# Designing a Minibinder Against a Phosphocarrier Protein

The target is the phosphocarrier protein from Planococcaceae, a member of a family best known for passing phosphate along during bacterial sugar uptake. The binder is a minibinder of 90 residues.

Target sequence: MVEKTYKVISDTGIQARSAAQLVNLASQLEPEISLKYRTTTVNLKSIMGLMSLAIGKGAEVVITAKGNEEQEALQKIDDFIRKEIAE
Starting binder sequence: SREAGIQEIKRLARIAKAILDHLKEVLDNGEAGKFPDSTLKGIKLELMNLEDFLLRQGKKIGVSPEDVRAVHRQYEKENKDLIEDVFSRI

Folding the sequences together gives this model.
Amino acid sequence: MVEKTYKVISDTGIQARSAAQLVNLASQLEPEISLKYRTTTVNLKSIMGLMSLAIGKGAEVVITAKGNEEQEALQKIDDFIRKEIAE
Amino acid sequence: SREAGIQEIKRLARIAKAILDHLKEVLDNGEAGKFPDSTLKGIKLELMNLEDFLLRQGKKIGVSPEDVRAVHRQYEKENKDLIEDVFSRI
Repeated sequence: MVEKTYKVISDTGIQARSAAQLVNLASQLEPEISLKYRTTTVNLKSIMGLMSLAIGKGAEVVITAKGNEEQEALQKIDDFIRKEIAE
Repeated sequence: SREAGIQEIKRLARIAKAILDHLKEVLDNGEAGKFPDSTLKGIKLELMNLEDFLLRQGKKIGVSPEDVRAVHRQYEKENKDLIEDVFSRI
């Protein structure tokens, strides 16, 4: 299991477009991938789950990858999310 | 309260509509090919099973199944054409 913490920097937070892009990437990856915000953890491969968290700018989130290729999967997510969503 | 719980279920239904709106935009702009078919079909399946998702959330926050189903019926009624359009194209 590997994980990394992010702070959301996008002014729009994680909305439909960015959520769909993140879910699309996560869905192509082998391991289980989850996102934790506050006390709630959701499957990052579920768009309803992700958007239900209403993640805005300044939010702290933890992304976890567990299973086969977990390090490679987290790296791909890290490369994507840091482009404009989080740091 | 019962009212606060119902408003949370309505908020979740509005999220489903926002997803539909985004999918329609993707489809109308010719950008569906940027997604694997499995991704689009997975989102469609989630939206097809929205009532089950709302019932599970309602149970967690103490909203009766009757109240959840009423919210879901209104969502389907308000978005019938949008759902039909998007789902036929995925």

The site on the target has two main parts. One is a helix that presents Ala16, Arg17, Ala20, Gln21, Val23, Asn24, Ser27 and Gln28. The other is a short helical stretch with Ile47, Met48, Gly49, Met51 and Ser52, flanked by loop residues Lys45, Ser46 and Ala54. The surface is therefore mixed: greasy around Ile47, Met48 and Met51, polar around Asn24 and Ser46, and positively charged at Arg17.

The starting binder covers this site with two helices and the loop between them. In helix 1, Ile15 and Ile19 pack on the target's methionines, while Arg11 bonds to the backbone of target Ser52. In helix 2, Thr39 meets target Asn24, Glu46 meets target Ser46, and Ile43, Leu50 and Phe53 add greasy contacts. Phe35 and Pro36 reach the target from the loop.

Structures and outcomes here are computed, not measured: a structure prediction model judges each interface, and its judgement stands in for binding. Each mutant is compared with the current lead, and replaces it only if predicted to be better.

## 1. Thr39 to Tyr

Thr39 sits in helix 2 of the binder, where its side chain hydrogen-bonds to target Asn24 and packs against it. The mutation puts a large aromatic ring in place of a small polar side chain.

Once Tyr39 is in the sequence, predicted affinity will be lower, so the lead stays as it was. Tyr39 still packs on target Asn24 and adds target Val23, but the hydrogen bond is gone. Losing that polar match probably costs more than the extra packing returns.

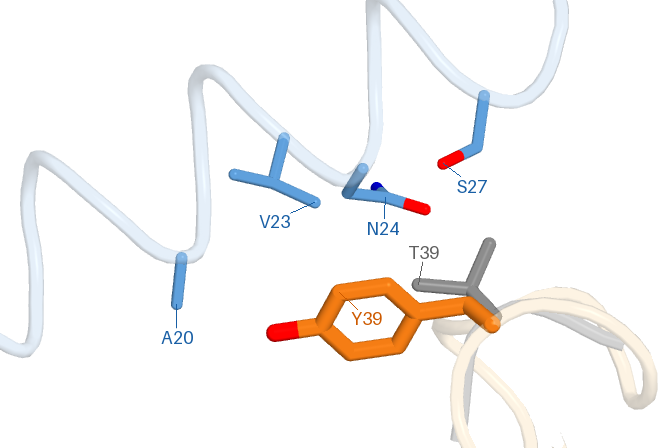
Binder Thr39 to Tyr in close-up, old side chain gray and new one orange, with target residues Ala20, Val23, Asn24 and Ser27 in blue. The close-ups each come from a single predicted structure, whose polar contacts are dashed; only those that persist from model to model count as bonds in the text.

## 2. Lys34 to His, with Phe53 to Met

This mutant carries two mutations. Lys34, in the binder's loop, only grazes target Asn24. Phe53, in helix 2, packs on target Met48.

Taken together, the two mutations give a mutant that may well bind the target less tightly than the current lead, by prediction, and it is set aside. His34 grazes target Asn24 much as Lys34 does, whereas Met53 has only slight contact with target Met48. Binder Leu12 and Leu50 also lose their packing on target Ser52 and Met48, though Phe35 gains target Ala20. The weaker greasy contact is a likely reason, but the pair is not separated here.

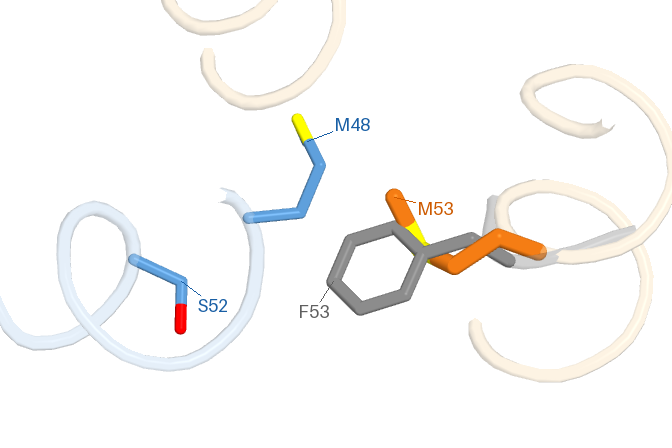
Binder Phe53 to Met in close-up, with target residues Met48 and Ser52.

## 3. Ser38 to Lys

Ser38 lies at the start of helix 2 and has no steady contact with the target. The mutation swaps a small polar side chain for a long, positively charged one.

Mutant Ser38 to Lys on the binder; predicted affinity matched to the current lead, which is kept. Lys38 finds no steady partner on the target either, and the one change nearby is that binder Phe35 now packs on target Ala20. A residue that touches nothing before or after would be expected to matter little.

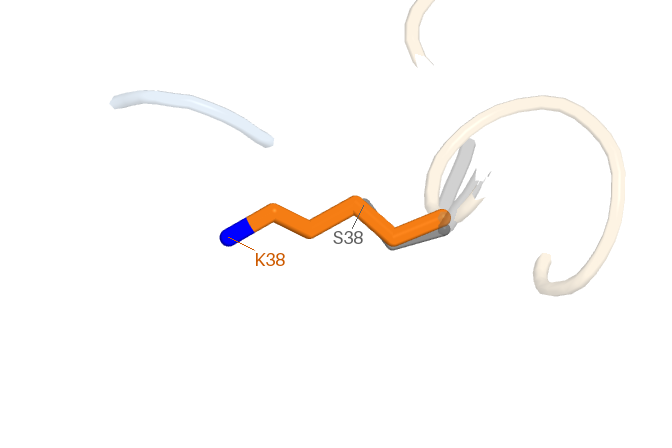
Binder Ser38 to Lys in close-up, where no target residue is close enough to be drawn.

## 4. Ile15 to Leu, with Ala18 to Ser

Both mutations fall in helix 1 of the binder. Ile15 packs on target Met48 and Met51. Ala18 makes only slight contact with target Ala16 and Met51.

The binder is altered by both mutations at once, and its predicted grip on the target is thereby greatly loosened. The lead does not change. Leu15 keeps target Met51 but loses Met48, while Ser18 touches the same two residues as lightly as Ala18 does. The lost methionine contact may contribute, as may a polar group at position 18, but the contacts alone do not account for so large a drop.

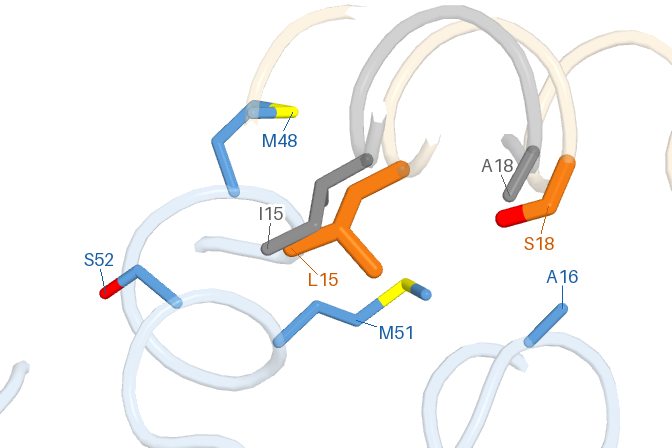
Binder Ile15 to Leu and Ala18 to Ser in close-up, with target residues Ala16, Met48, Met51 and Ser52.

## 5. Arg11 to Tyr, with Glu46 to Arg

Arg11, in helix 1, uses its side chain to bond to the backbone of target Ser52. Glu46, in helix 2, is busier: it hydrogen-bonds to target Ser46, packs against it, and bonds to the backbone of target Ile47 and Met48.

As a result of the two mutations, predicted affinity decreases sharply, and the lead stands. The model cannot place either new side chain with confidence, so no new contacts can be read from it. Both mutations remove hydrogen-bonding side chains from the edge of the site, which plausibly hurts, but this mutant cannot say which loss matters more.

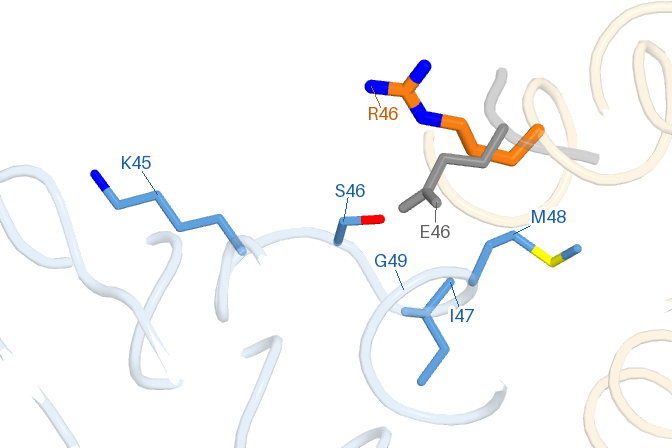
Binder Glu46 to Arg in close-up, with target residues Lys45, Ser46, Ile47, Met48 and Gly49.

## 6. Ala18 to Leu, with Leu47 to Phe

Here two positions with only light contact both receive bulkier greasy side chains. Ala18, in helix 1, grazes target Ala16 and Met51. Leu47, in helix 2, grazes target Met48.

Once both mutations are in the sequence, predicted affinity will be much lower, and the mutant is dropped. Phe47 does pack on target Met48, but Leu18 has no steady contact with the target, and binder His22 loses its packing on target Ala16. The added bulk may disturb how helix 1 sits, though the two mutations cannot be told apart.

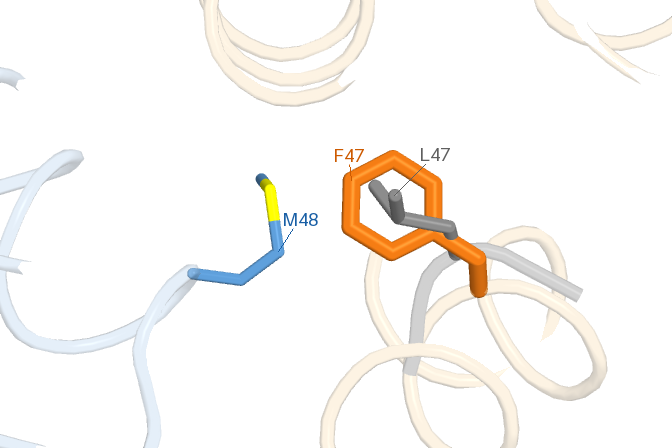
Binder Leu47 to Phe in close-up, with target residue Met48.

## 7. His22 to Phe

His22, in helix 1, packs on target Ala16 and Arg17. The mutation keeps an aromatic ring but makes it fully nonpolar.

Taken alone, the His22 to Phe mutant may well bind the target more tightly than the current lead, by prediction, and it becomes the new lead. Phe22 holds target Ala16 and Arg17 and adds Ala20. Elsewhere, binder Glu31 forms a salt bridge with target Arg17, and Phe35 packs on target Ala20. A greasy ring likely suits the two target alanines better than a polar one.

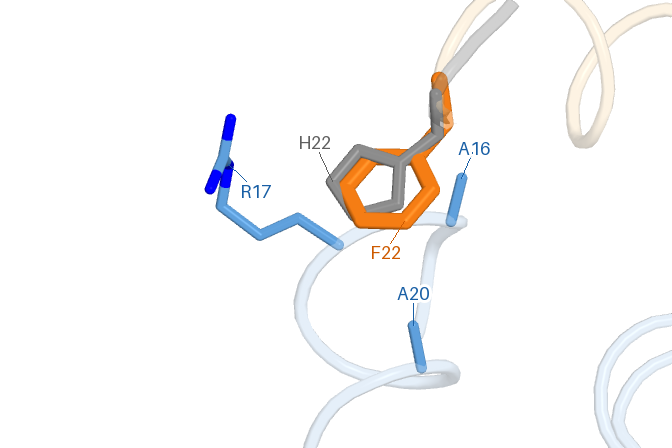
Binder His22 to Phe in close-up, with target residues Ala16, Arg17 and Ala20.

## 8. Ala18 to Gly, with Glu46 to Asp

In the new lead, Ala18 only grazes target Ala16. Glu46 keeps its hydrogen bond to target Ser46, its packing there, and its bonds to the backbone of target Ile47 and Met48. The second mutation retains the negative charge on a shorter side chain.

Mutant Ala18 to Gly with Glu46 to Asp on the binder; predicted affinity decreased relative to the current lead, which is retained. Asp46 still bonds to target Ser46 and the backbone of Ile47, but loses the bond at Met48 and the packing. Gly18 touches nothing steadily, while binder Phe53 gains target Gly49. The shorter acid's reduced reach is a plausible cause, with Gly18 a possible contributor.

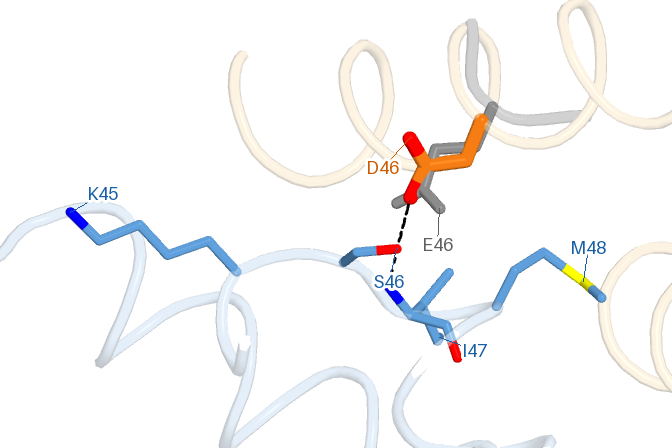
Binder Glu46 to Asp in close-up, with target residues Lys45, Ser46, Ile47 and Met48.

## 9. Phe53 to Tyr

Phe53, in helix 2, packs on target Met48. The mutation adds a hydroxyl group to the ring.

The binder is altered by Phe53 to Tyr, and its predicted grip on the target is thereby kept about as it was. The lead is not replaced. Tyr53 packs on target Met48 just as Phe53 does, probably because the aromatic ring is still there.

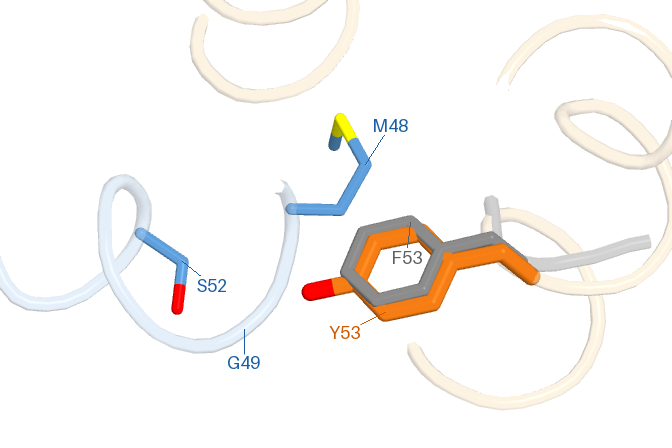
Binder Phe53 to Tyr in close-up, with target residues Met48, Gly49 and Ser52.

## 10. Arg11 to Ile, with Glu25 to Leu

Both mutations replace a charged side chain in helix 1 with a greasy one. Arg11 bonds to the backbone of target Ser52. Glu25, in the current lead, forms a salt bridge with target Arg17.

As a result of the two mutations, predicted affinity decreases by a wide margin, and the lead remains. Neither Ile11 nor Leu25 has a steady contact with the target. Greasy side chains cannot replace a hydrogen bond or a salt bridge, which likely explains much of the predicted loss, but its split between the two positions is unknown.

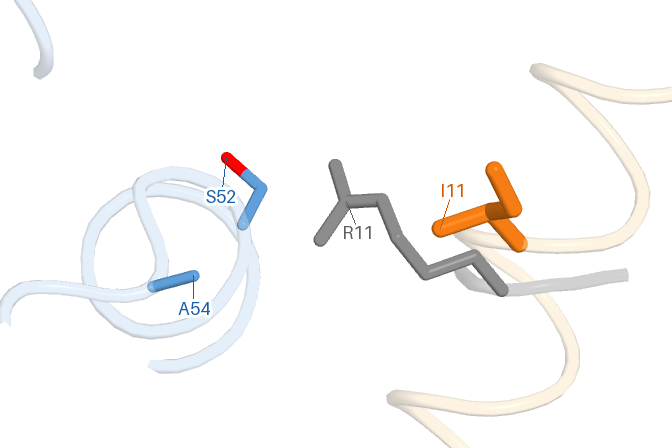
Binder Arg11 to Ile in close-up, with target residues Ser52 and Ala54.

## 11. Ile19 to Val

Ile19, in helix 1, packs on target Ile47, Met48 and Met51, the greasy heart of the site. The mutation trims the side chain slightly and leaves it nonpolar.

Once Val19 is in the sequence, predicted affinity will be about unchanged, so the lead is kept. Val19 packs on target Ile47 and Met51 but no longer on Met48. Binder Ala16 picks up target Met48, while Leu50 lets go of it. Staying greasy is probably what lets this position tolerate the trim.

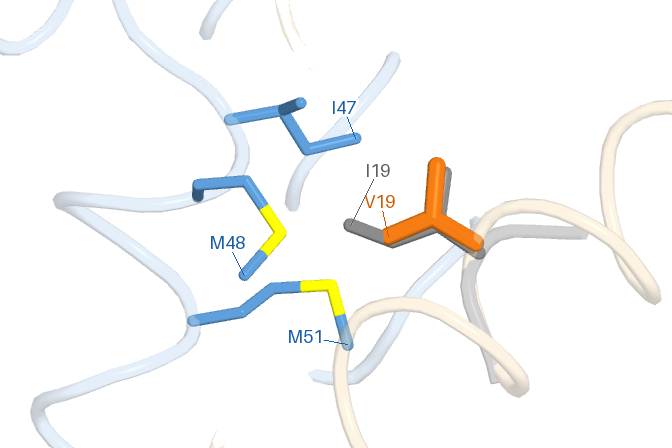
Binder Ile19 to Val in close-up, with target residues Ile47, Met48 and Met51.

## 12. Glu46 to Arg

This mutation returns to position 46 by itself. Glu46 bonds to target Ser46, packs on it, and bonds to the backbone of target Ile47 and Met48.

Taken alone, the Glu46 to Arg mutant may well bind the target far less tightly than the current lead, by prediction, and it is rejected. Arg46 bonds to the backbone of target Lys45 and packs on Ser46 and Ile47, but Glu46's own hydrogen bonds are lost. Contacts shift elsewhere too: binder Leu12 leaves target Ser52, and Ile19 leaves Met48. Reversing the charge beside a target lysine is a likely part of the problem.

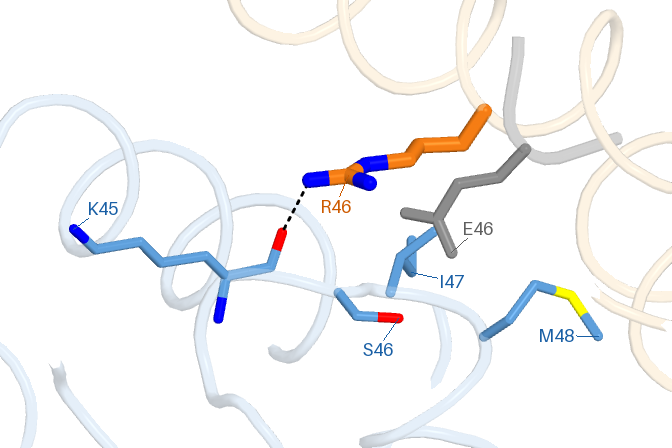
Binder Glu46 to Arg in close-up, with target residues Lys45, Ser46, Ile47 and Met48.

## 13. Ala16 to Gly, with Pro36 to Ser

Binder Ala16, in helix 1, only grazes target Met48. Pro36, in the loop, packs on target Asn24.

Mutant Ala16 to Gly with Pro36 to Ser on the binder; predicted affinity increased relative to the current lead, and both mutations are carried forward. Gly16 grazes target Met48 as before. Ser36 makes a hydrogen bond to target Asn24 through its own backbone. That polar contact with a polar residue is a plausible source of the predicted gain, but the two mutations are never tested apart.

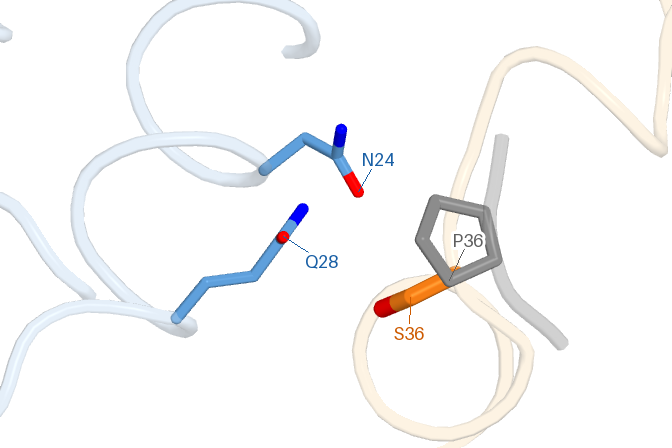
Binder Pro36 to Ser in close-up, with target residues Asn24 and Gln28.

## 14. Ile19 to Thr

Ile19 again packs on target Ile47, Met48 and Met51. Threonine is close to valine in size but carries a hydroxyl group.

The binder is altered by Ile19 to Thr, and its predicted grip on the target is thereby loosened. The lead stays in place. Thr19 packs only on target Ile47 and loses both methionines. Since valine is tolerated here, polarity is a likelier culprit than size.

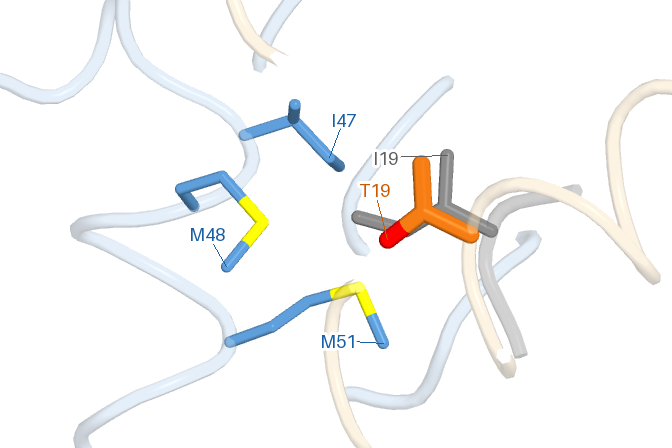
Binder Ile19 to Thr in close-up, with target residues Ile47, Met48 and Met51.

## 15. Ile15 to Leu

This mutation appeared earlier alongside a change at Ala18; now it stands alone in the current lead. Ile15 packs on target Met48 and Met51.

As a result of Ile15 to Leu, predicted affinity roughly holds, and the lead does not move. Leu15 packs on both methionines and also on target Ser52. One greasy side chain seems to serve about as well as another. That casts suspicion on Ala18 to Ser in the earlier pair, though the lead has changed since.

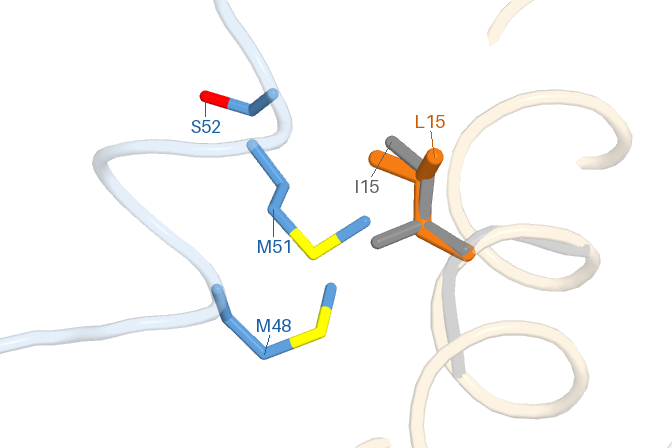
Binder Ile15 to Leu in close-up, with target residues Met48, Met51 and Ser52.

## 16. Glu31 to Asp, with Ile43 to Thr

Glu31, in the loop, forms a salt bridge with target Arg17. Ile43, in helix 2, packs on target Ile47. One mutation shortens an acid; the other makes a greasy residue partly polar.

Once both mutations are in the sequence, predicted affinity will be lower, and the lead holds its place. Asp31 only grazes target Arg17, so the salt bridge is lost, while Thr43 still packs on target Ile47. The missing salt bridge is the clearest change, but the less greasy contact at position 43 may also matter.

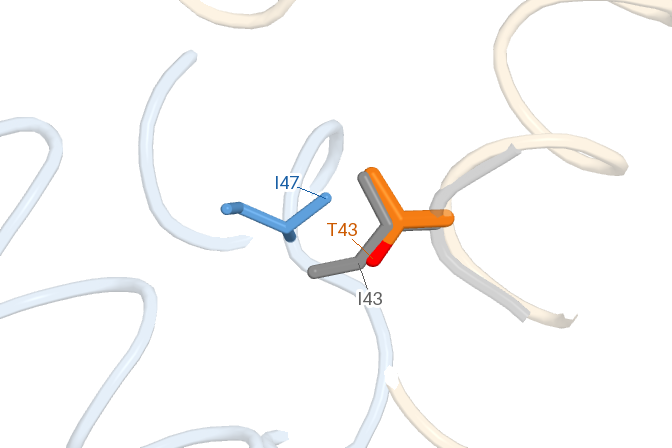
Binder Ile43 to Thr in close-up, with target residue Ile47.

## 17. Phe53 to Lys

Phe53 packs on target Met48. The mutation replaces its aromatic ring with a long, charged side chain.

Taken alone, the Phe53 to Lys mutant may well bind the target about as tightly as the current lead, by prediction, so nothing is carried forward. Lys53 still packs on target Met48, perhaps through the greasy length of its chain. Nearby, binder Ile15 gains target Ser52 as Leu12 loses it.

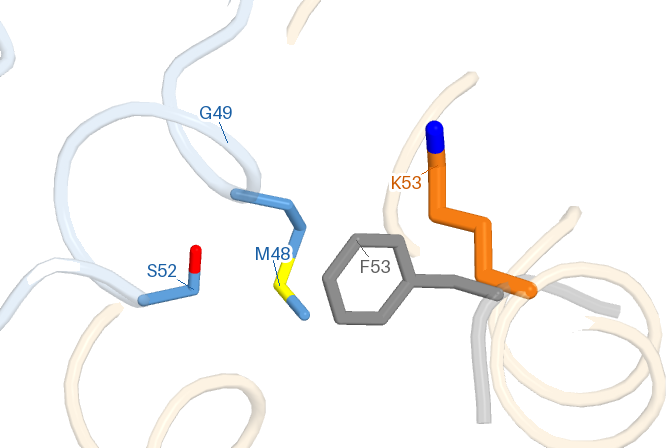
Binder Phe53 to Lys in close-up, with target residues Met48, Gly49 and Ser52.

## 18. Ile15 to Val

Ile15 packs on target Met48 and Met51. Valine is slightly smaller and equally nonpolar.

Mutant Ile15 to Val on the binder; predicted affinity matched to the current lead, which is left as it is. Val15 packs on the same two methionines, so the preserved greasy contact fits the small predicted effect.

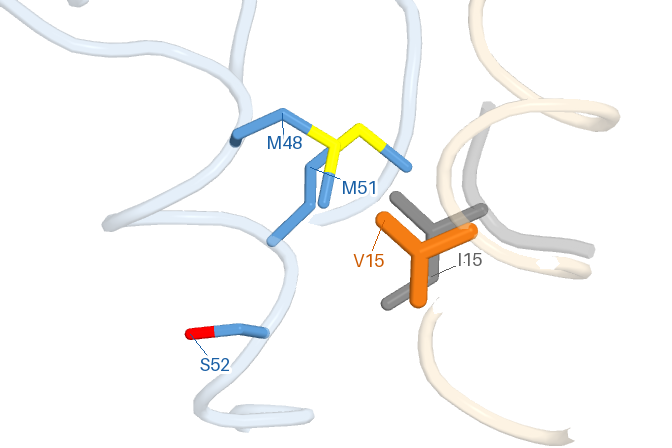
Binder Ile15 to Val in close-up, with target residues Met48, Met51 and Ser52.

## The overall best design

The best design is the lead from the thirteenth mutant. It differs from the start by His22 to Phe, Ala16 to Gly and Pro36 to Ser, and is predicted to bind far better than the starting design.

Final binder sequence: SREAGIQEIKRLARIGKAILDFLKEVLDNGEAGKFSDSTLKGIKLELMNLEDFLLRQGKKIGVSPEDVRAVHRQYEKENKDLIEDVFSRI

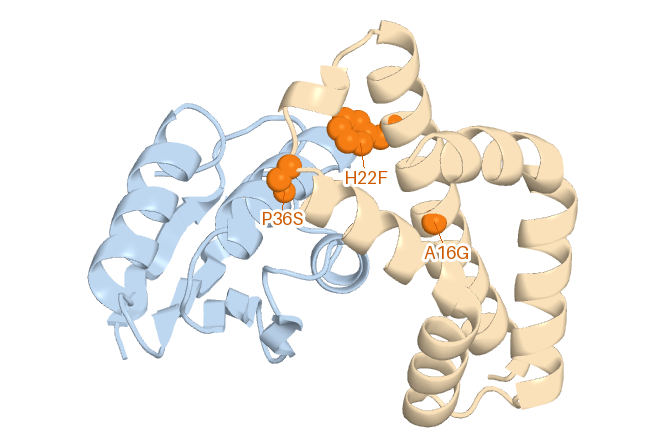
The whole final complex, with the target in pale blue, the binder in pale orange, and the side chains that differ from the start as orange spheres.

## What this target wants from a binder

The predictions favor a greasy center. Binder positions 15 and 19 face target Ile47, Met48 and Met51 and need nonpolar side chains. Isoleucine, leucine and valine all serve at 15; valine also serves at 19, but threonine does not. Position 22 favors phenylalanine over histidine against target Ala16, Arg17 and Ala20.

Around that center, polar partners should be matched. Position 46 wants glutamate: arginine alone is predicted to be far worse, and aspartate looks worse in a pair. Threonine at 39 suits target Asn24 better than tyrosine does. An acid long enough to reach target Arg17 from position 31 appears useful, and so does Arg11 at target Ser52, but both were tested only in pairs.

Some positions are forgiving. Position 53 accepts phenylalanine, tyrosine or lysine over target Met48, while methionine there was tried only in a losing pair. Position 38 touches nothing and tolerates change. Ala18 is best left alone for now: serine, leucine and glycine all appear in mutants predicted to be worse, though never by themselves. What to avoid, then, is polarity facing the methionines, a positive charge at position 46, and trading a matched polar contact for mere bulk.